Target, a bacterial two-component system response regulator: MKKILVADDEANIRLLLEEVLGEEGYQVTTVATGREALRRILKEQFDLLIFDIKMPEMNGLEVVEKIRELKKTTPVIICSAYKHLQDDYVVGTSDIAAYITKPVNLAELREKVKTVLDGGNPA

Starting design, a 65-residue minibinder: SVEVTDPRVREALRELREAAENGGRGFPQAKENAYVVMWTGSAEETKVLIEAIRFYAAEIERARQ

A model of the two together, with the target as the first chain:
Amino acid sequence: MKKILVADDEANIRLLLEEVLGEEGYQVTTVATGREALRRILKEQFDLLIFDIKMPEMNGLEVVEKIRELKKTTPVIICSAYKHLQDDYVVGTSDIAAYITKPVNLAELREKVKTVLDGGNPA
Amino acid sequence: SVEVTDPRVREALRELREAAENGGRGFPQAKENAYVVMWTGSAEETKVLIEAIRFYAAEIERARQ
């Protein structure tokens, strides 16, 4: 069973993503802050991380930077309303498995999550 | 104990109920519309929509048997 951590400061988004991804058979944990996300990542094993960028205390990209410094290679999907990050500031980084713009197309979410969790090149 | 005050949530609930009463015809679209409302709704009204989706999905499945 694959474990997913979702970090987003909006409770309705946490509820939505937990519902949709739970329907797909994943074990979903949600947190509201980047600091809590970091604490959980250091104490538990997750197969995928889904972060909002704008969160209290520590934004999602800062969490990625910190876990990579600690040699955690867990794939990260960024899910954010900020469209220009894909074009202006984070395009080309190899540290992020995918970017999804809010409001999320749920078919796209399901597909990207499955692709990342199924792993890289099977052949 | 949760009052639904958002007219978009009320409409989404109505669409889910109507689809269930119509043998499930239109339920996938009604569910998708409810998910769209959840992006901008309150946490409490989001819970109401999730519960309604689960309730009506079960009713549709029961009616098919």
């Amino acid at each position: 069973m694959k474990k997913i951590l979702v970090a987003d400061d909006e409770a309705n988004i946490r509820l939505l993503l937990e519902e949709v991804l739970g329907e797909e058979g994943y074990q979903v944990t949600t947190v509201a802050t980047g600091r809590e996300a970091l604490r959980r990542i250091l104490k538990e094993q997750f197969d995928l991380l889904i972060f909002d960028i704008k969160m209290p205390e520590m934004n999602g990209l800062e969490v990625v930077e910190k876990i990579r410094e600690l040699k955690k290679t867990t794939p990260v999907i960024i899910c954010s309303a900020y469209k220009h990050l894909q074009d202006d500031y984070v395009v080309g980084t190899s540290d992020i498995a995918a970017y999804i713009t809010k409001p999320v197309n749920l078919a796209e979410l399901r597909e990207k999550v499955k692709t990342v969790l199924d792993g890289g090149n099977p052949a | 104990s949760v009052e639904v005050t958002d007219p978009r949530v009320r409409e989404a609930l109505r669409e889910l109920r109507e689809a269930a009463e119509n043998g499930g015809r239109g339920f996938p679209q009604a569910k998708e519309n409810a998910y769209v409302v959840m992006w901008t709704g309150s946490a409490e009204e989001t819970k109401v929509l999730i519960e309604a989706i689960r309730f009506y999905a079960a009713e549709i499945e029961r009616a098919r048997q």

The site centred on a helical stretch of the target, where nonpolar Ala11, Ile13, Leu15, Leu16 and Val20 lay alongside polar Asn12 and acidic Glu19 and Glu23. Target Pro103 and Val104, in a loop, and Leu106 and Arg110, in another helix, completed the surface. The binder faced it with helices 2 and 3 and their connecting loop.

All structures and binding outcomes here were computed, and none was measured experimentally. Each variant was made from and compared with the template, the best design up to that point.

## Variant 1

W39L + K47I + I50R gave a poorer predicted binder and was not kept. In the template, binder Trp39 lay against target Ile13, Leu16 and Lys102 to Val104, while binder Lys47 and Ile50 covered target Leu15. The variant could not be placed reliably on the target, and the loss could not be assigned to one edit.

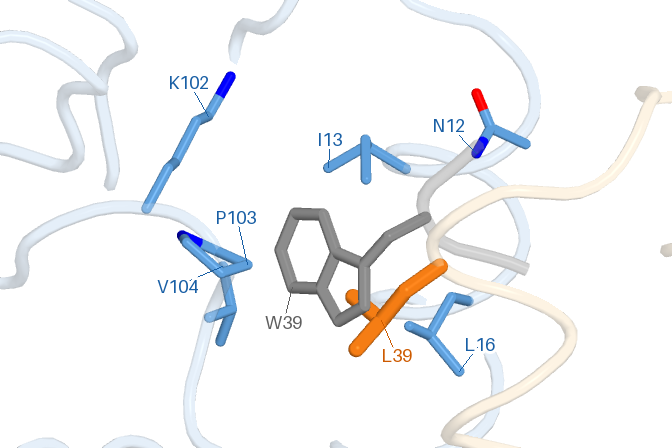
W39L with target Asn12, Ile13, Leu16 and Lys102 to Val104, showing the old side chain in gray, the new in orange and target residues in blue. Here and below, any dashes link polar atoms that lie close in one sampled model; some don't hold up in repeat predictions, and the text doesn't count them.

## Variant 2

G41V was computed to be strongly favorable and entered the template. Both glycine and valine at this binder loop position made a backbone hydrogen bond to target Asn12, so that contact did not explain the gain. Valine allows fewer backbone conformations and may have steadied the loop.

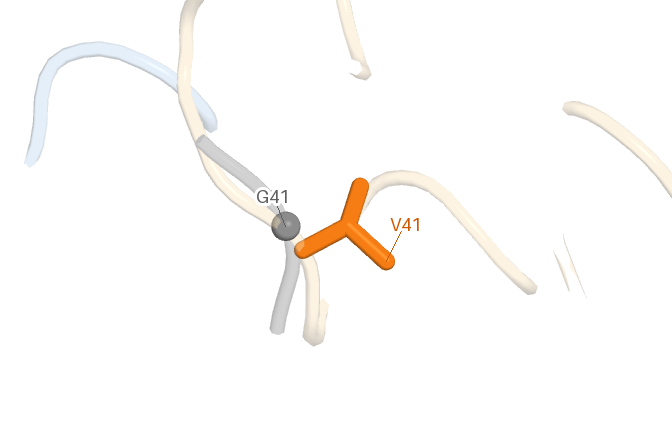
G41V, with no target residue near enough to be drawn.

## Variant 3

A43I produced a much poorer predicted binder and was dropped. Ala43, in binder helix 3, rested on target Ala11, and isoleucine also reached target Leu15. The added contact evidently did not compensate, perhaps because the branched side chain crowded a close approach between the helices.

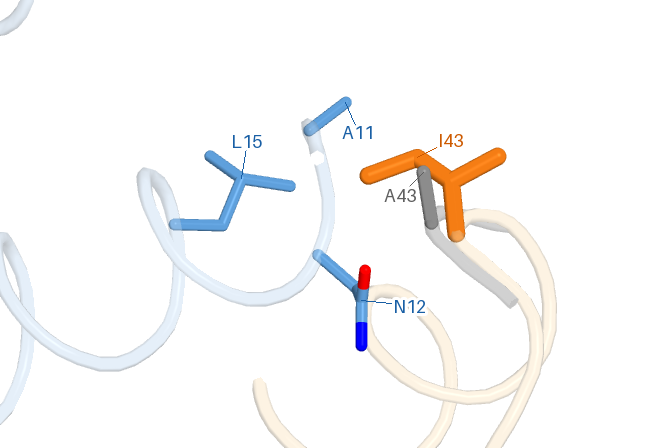
A43I beside target Ala11, Asn12 and Leu15.

## Variant 4

R10L left predicted binding essentially unchanged, and the template retained arginine. Neither side chain at this position in binder helix 1 made lasting contact with the target, consistent with the neutral result.

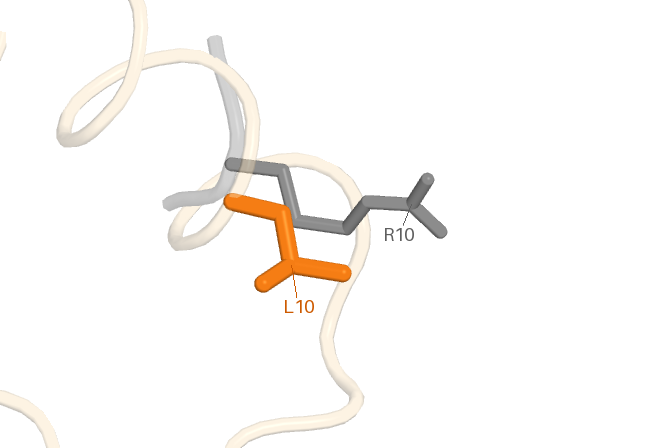
R10L, with no target residue within drawing range.

## Variant 5

A43Y was computed to be strongly unfavorable and was rejected. Like isoleucine, tyrosine kept the contact with target Ala11 and added Leu15. The similar results for two differently shaped side chains suggested that binder position 43 had little room for bulk.

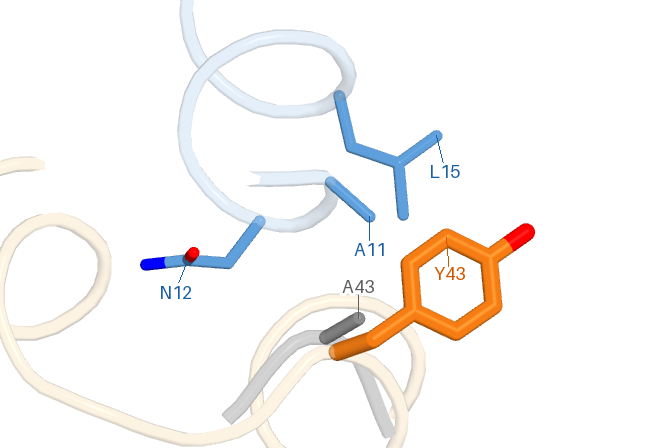
A43Y with target Ala11, Asn12 and Leu15.

## Variant 6

With K31R, the design was a poorer predicted binder, so lysine stayed. Both residues, in binder helix 2, lay against target Glu23 and formed a salt bridge with it, and binder Ala43 gained a contact with target Asn12 in the variant. These contacts offered no clear reason for the decline.

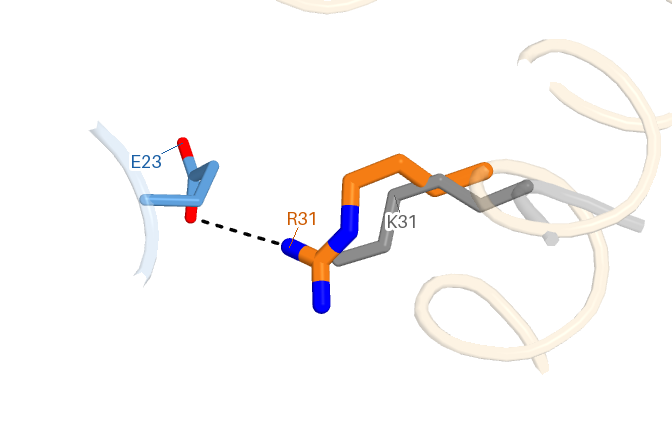
K31R opposite target Glu23.

## Variant 7

K31R + E32V + I50N was computed to be strongly unfavorable and was discarded. In the template, binder Lys31 and Glu32 formed salt bridges with target Glu23 and Arg110, respectively, and binder Ile50 touched target Leu15 and Glu19. No dependable bound structure emerged. Losing a charge pair and a nonpolar contact may have added to the cost of K31R.

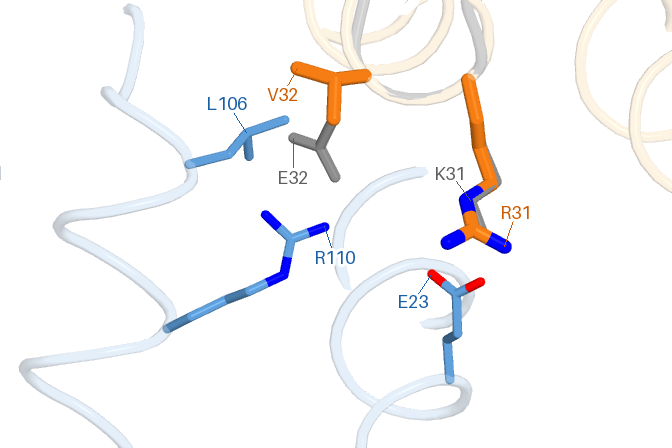
K31R and E32V, with the variant overlaid on the earlier design's pose, near target Glu23, Leu106 and Arg110.

## Variant 8

N33D + T40S + K47R yielded a better predicted binder, and all three edits were carried forward. Before and after, binder residue 33 had no persistent target contact, residue 40 only grazed target Asn12, and residue 47, in helix 3, leaned on target Leu15. The unchanged contacts left the gain unexplained, and no edit was tested alone.

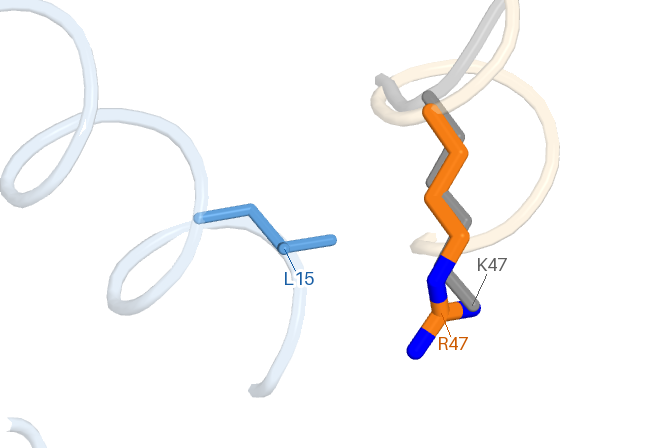
K47R next to target Leu15.

## Variant 9

E32D was computed to be unfavorable and was not adopted. Aspartate in binder helix 2 preserved the salt bridge to target Arg110. Being one methylene shorter than glutamate, it may have reached that partner with less suitable geometry.

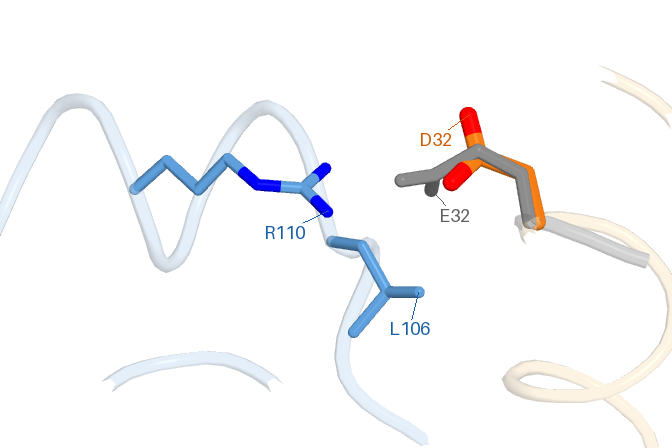
E32D with target Leu106 and Arg110.

## Variant 10

Y35F + M38I + T46I made a much poorer predicted binder, and the template stood. Binder Tyr35 had rested on target Leu16, Glu19, Val20 and Leu106 and hydrogen-bonded to target Glu23. Binder Met38 had covered target Leu16, and binder Thr46 had met target Asn12 and Leu15. The variant's placement was uncertain, but removing the tyrosine hydroxyl and reshaping the nearby packing were both plausible costs.

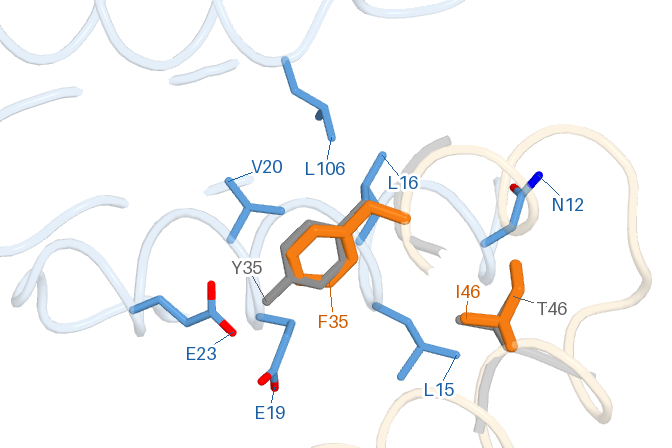
Y35F and T46I among target Asn12, Leu15, Leu16, Glu19, Val20, Glu23 and Leu106.

## Variant 11

E32R + V36M + R54W was computed to be strongly unfavorable and was set aside. Reversing the charge of binder Glu32 abolished its salt bridge to target Arg110. Binder Trp54 touched and hydrogen-bonded to target Glu19 but lacked the salt bridge that arginine had made, while binder Met36 gained a contact with target Leu106. The two lost charge pairs probably outweighed the new packing.

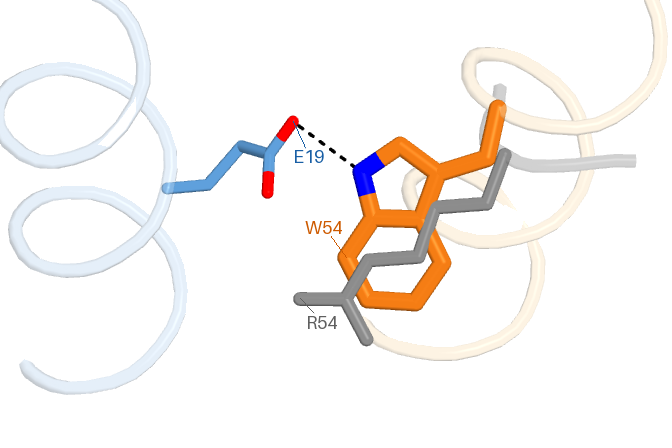
R54W beside target Glu19.

## Variant 12

K31G + Y35R + A43S resulted in a much poorer predicted binder and was not retained. The complex could not be modelled with confidence. The edits removed the binder lysine paired with target Glu23, put a charge where tyrosine had covered target Leu16, Val20 and Leu106, and added a hydroxyl where alanine had met target Ala11. Any of these could have contributed.

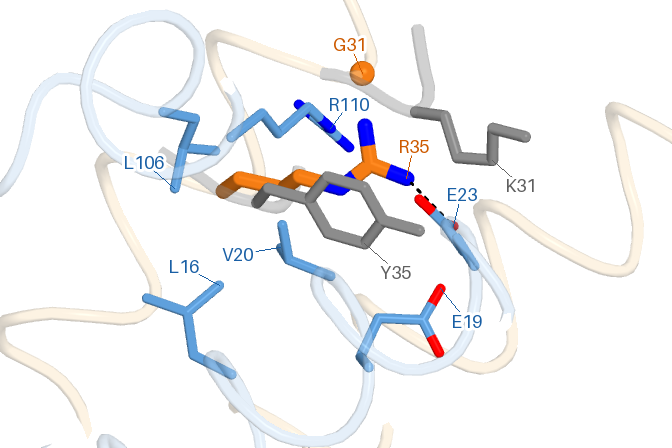
Y35R and K31G with target Leu16, Glu19, Val20, Glu23, Leu106 and Arg110.

## Variant 13

W39Q gave a much better predicted binder, which became the template. Trp39, in binder helix 2, had contacted target Ile13, Leu16, Leu17, Lys102, Val104 and Leu106. Glutamine gave up Leu17, Lys102 and Leu106, gained target Pro103 and kept the backbone hydrogen bond to target Asn12. It also formed a new hydrogen bond to the backbone of target Val104. Loops often leave backbone polar groups available, and satisfying one with an amide may have been worth more than the broader packing of the indole ring.

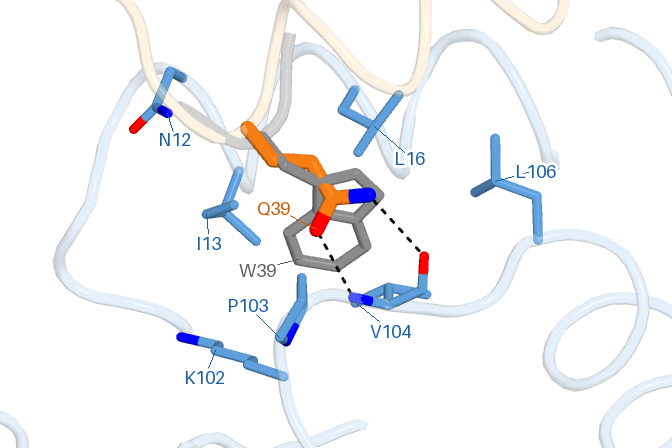
W39Q among target Asn12, Ile13, Leu16, Lys102 to Val104 and Leu106.

## Variant 14

M38Y + Q39F + A43L was computed to be strongly unfavorable and was dropped. No reliable bound arrangement was obtained. Phenylalanine could not supply the hydrogen bond from binder Gln39 to target Val104, and the other edits enlarged binder side chains that had faced target Leu16 and Ala11. Their separate effects were unresolved.

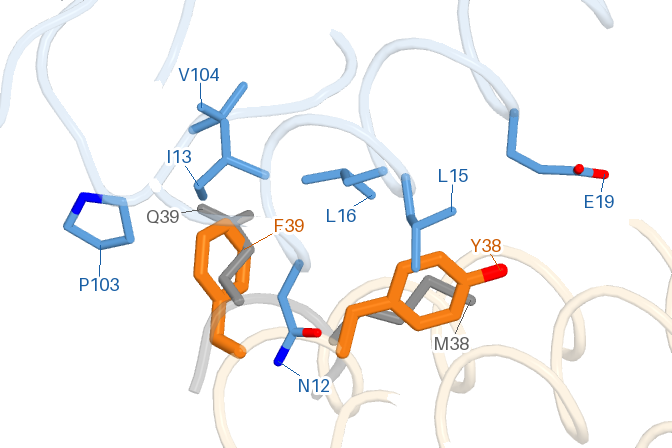
Q39F and M38Y with target Asn12, Ile13, Leu15, Leu16, Glu19, Pro103 and Val104.

## Variant 15

With Y35W + Q39M + I50R, the design was a much poorer predicted binder, leaving the template unchanged. Binder Trp35 and Met39 still lay against the target but lost the hydrogen bonds to its Glu23 and Val104, respectively. Binder Arg50 gained a salt bridge to target Glu18 but left target Leu15, and binder Ala43 lost contact with target Ala11. The new charge pair apparently could not offset these losses.

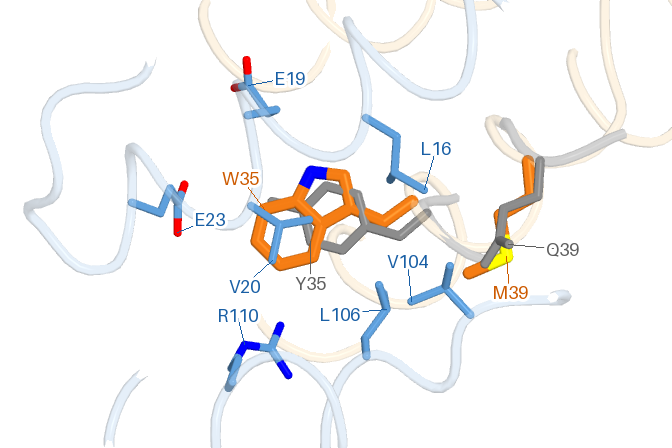
Y35W and Q39M near target Leu16, Glu19, Val20, Glu23, Val104, Leu106 and Arg110.

## Variant 16

E32P + Y35F + I53K was computed to be strongly unfavorable and was rejected. Its position on the target was unresolved. The edits removed the binder groups that had bonded to target Arg110 and Glu23, and proline may also have distorted binder helix 2. Binder Ile53 had only brushed target Glu19, and the effect of lysine there was unclear.

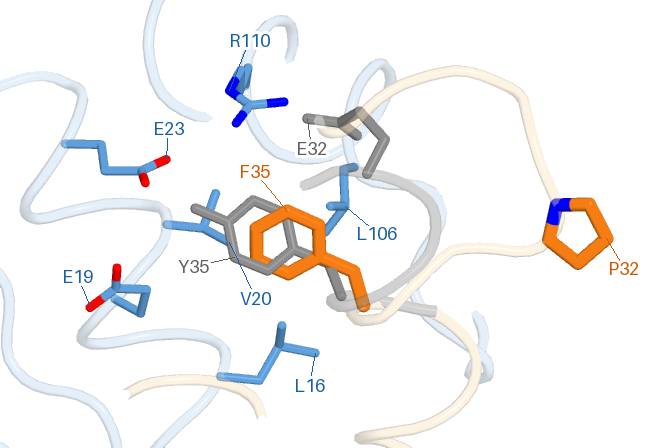
Y35F and E32P with target Leu16, Glu19, Val20, Glu23, Leu106 and Arg110.

## Variant 17

M38Y alone made a much poorer predicted binder, so methionine stayed. Tyrosine kept the backbone hydrogen bond to target Asn12 and the contact with Leu16, and it added target Leu15. However, binder Gln39 lost its backbone hydrogen bond to target Asn12, and binder Ala43 parted from target Ala11. The rigid ring may have pushed its neighbors out of position.

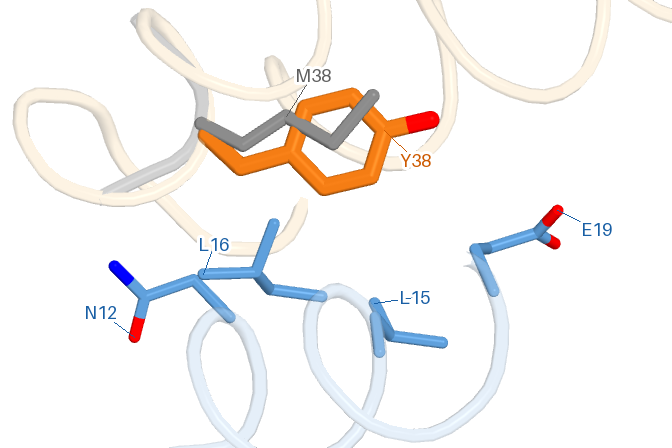
M38Y beside target Asn12, Leu15, Leu16 and Glu19.

## Final design and target preferences

The best design carried N33D + W39Q + T40S + G41V + K47R and was a much better predicted binder than the starting design, with a confidently modelled interface.

Final sequence: SVEVTDPRVREALRELREAAENGGRGFPQAKEDAYVVMQSVSAEETRVLIEAIRFYAAEIERARQ

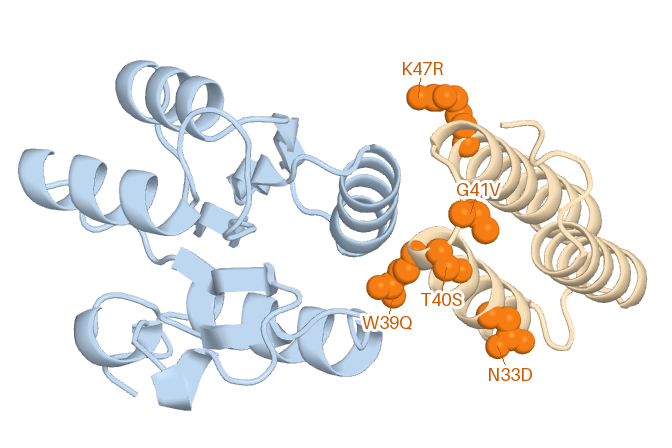
The final complex, with the target in pale blue, the binder in pale orange and side chains that differ from the start as orange spheres.

The predictions favored a binder that covered the target's nonpolar patch without excess bulk: Tyr35 and Met38 over target Leu16, Thr46, Arg47 and Ile50 over target Leu15, and a small Ala43 against target Ala11. They also favored well-placed polar groups, with binder Tyr35 bonding to target Glu23, binder Gln39 to the backbone of target Val104, and binder residues 38, 39 and 41 making backbone hydrogen bonds to target Asn12. Glutamine at binder position 39 and valine at 41 were the gains isolated by single edits. Around this core, binder Lys31, Glu32 and Arg54 complemented the charges of target Glu23, Arg110 and Glu19, respectively.

The predictions disfavored larger side chains at binder position 43, tyrosine at 38, and even charge-preserving replacements at 31 and 32. They also argued against replacing binder Tyr35, Ile50 or Arg54, although that evidence came only from combined edits.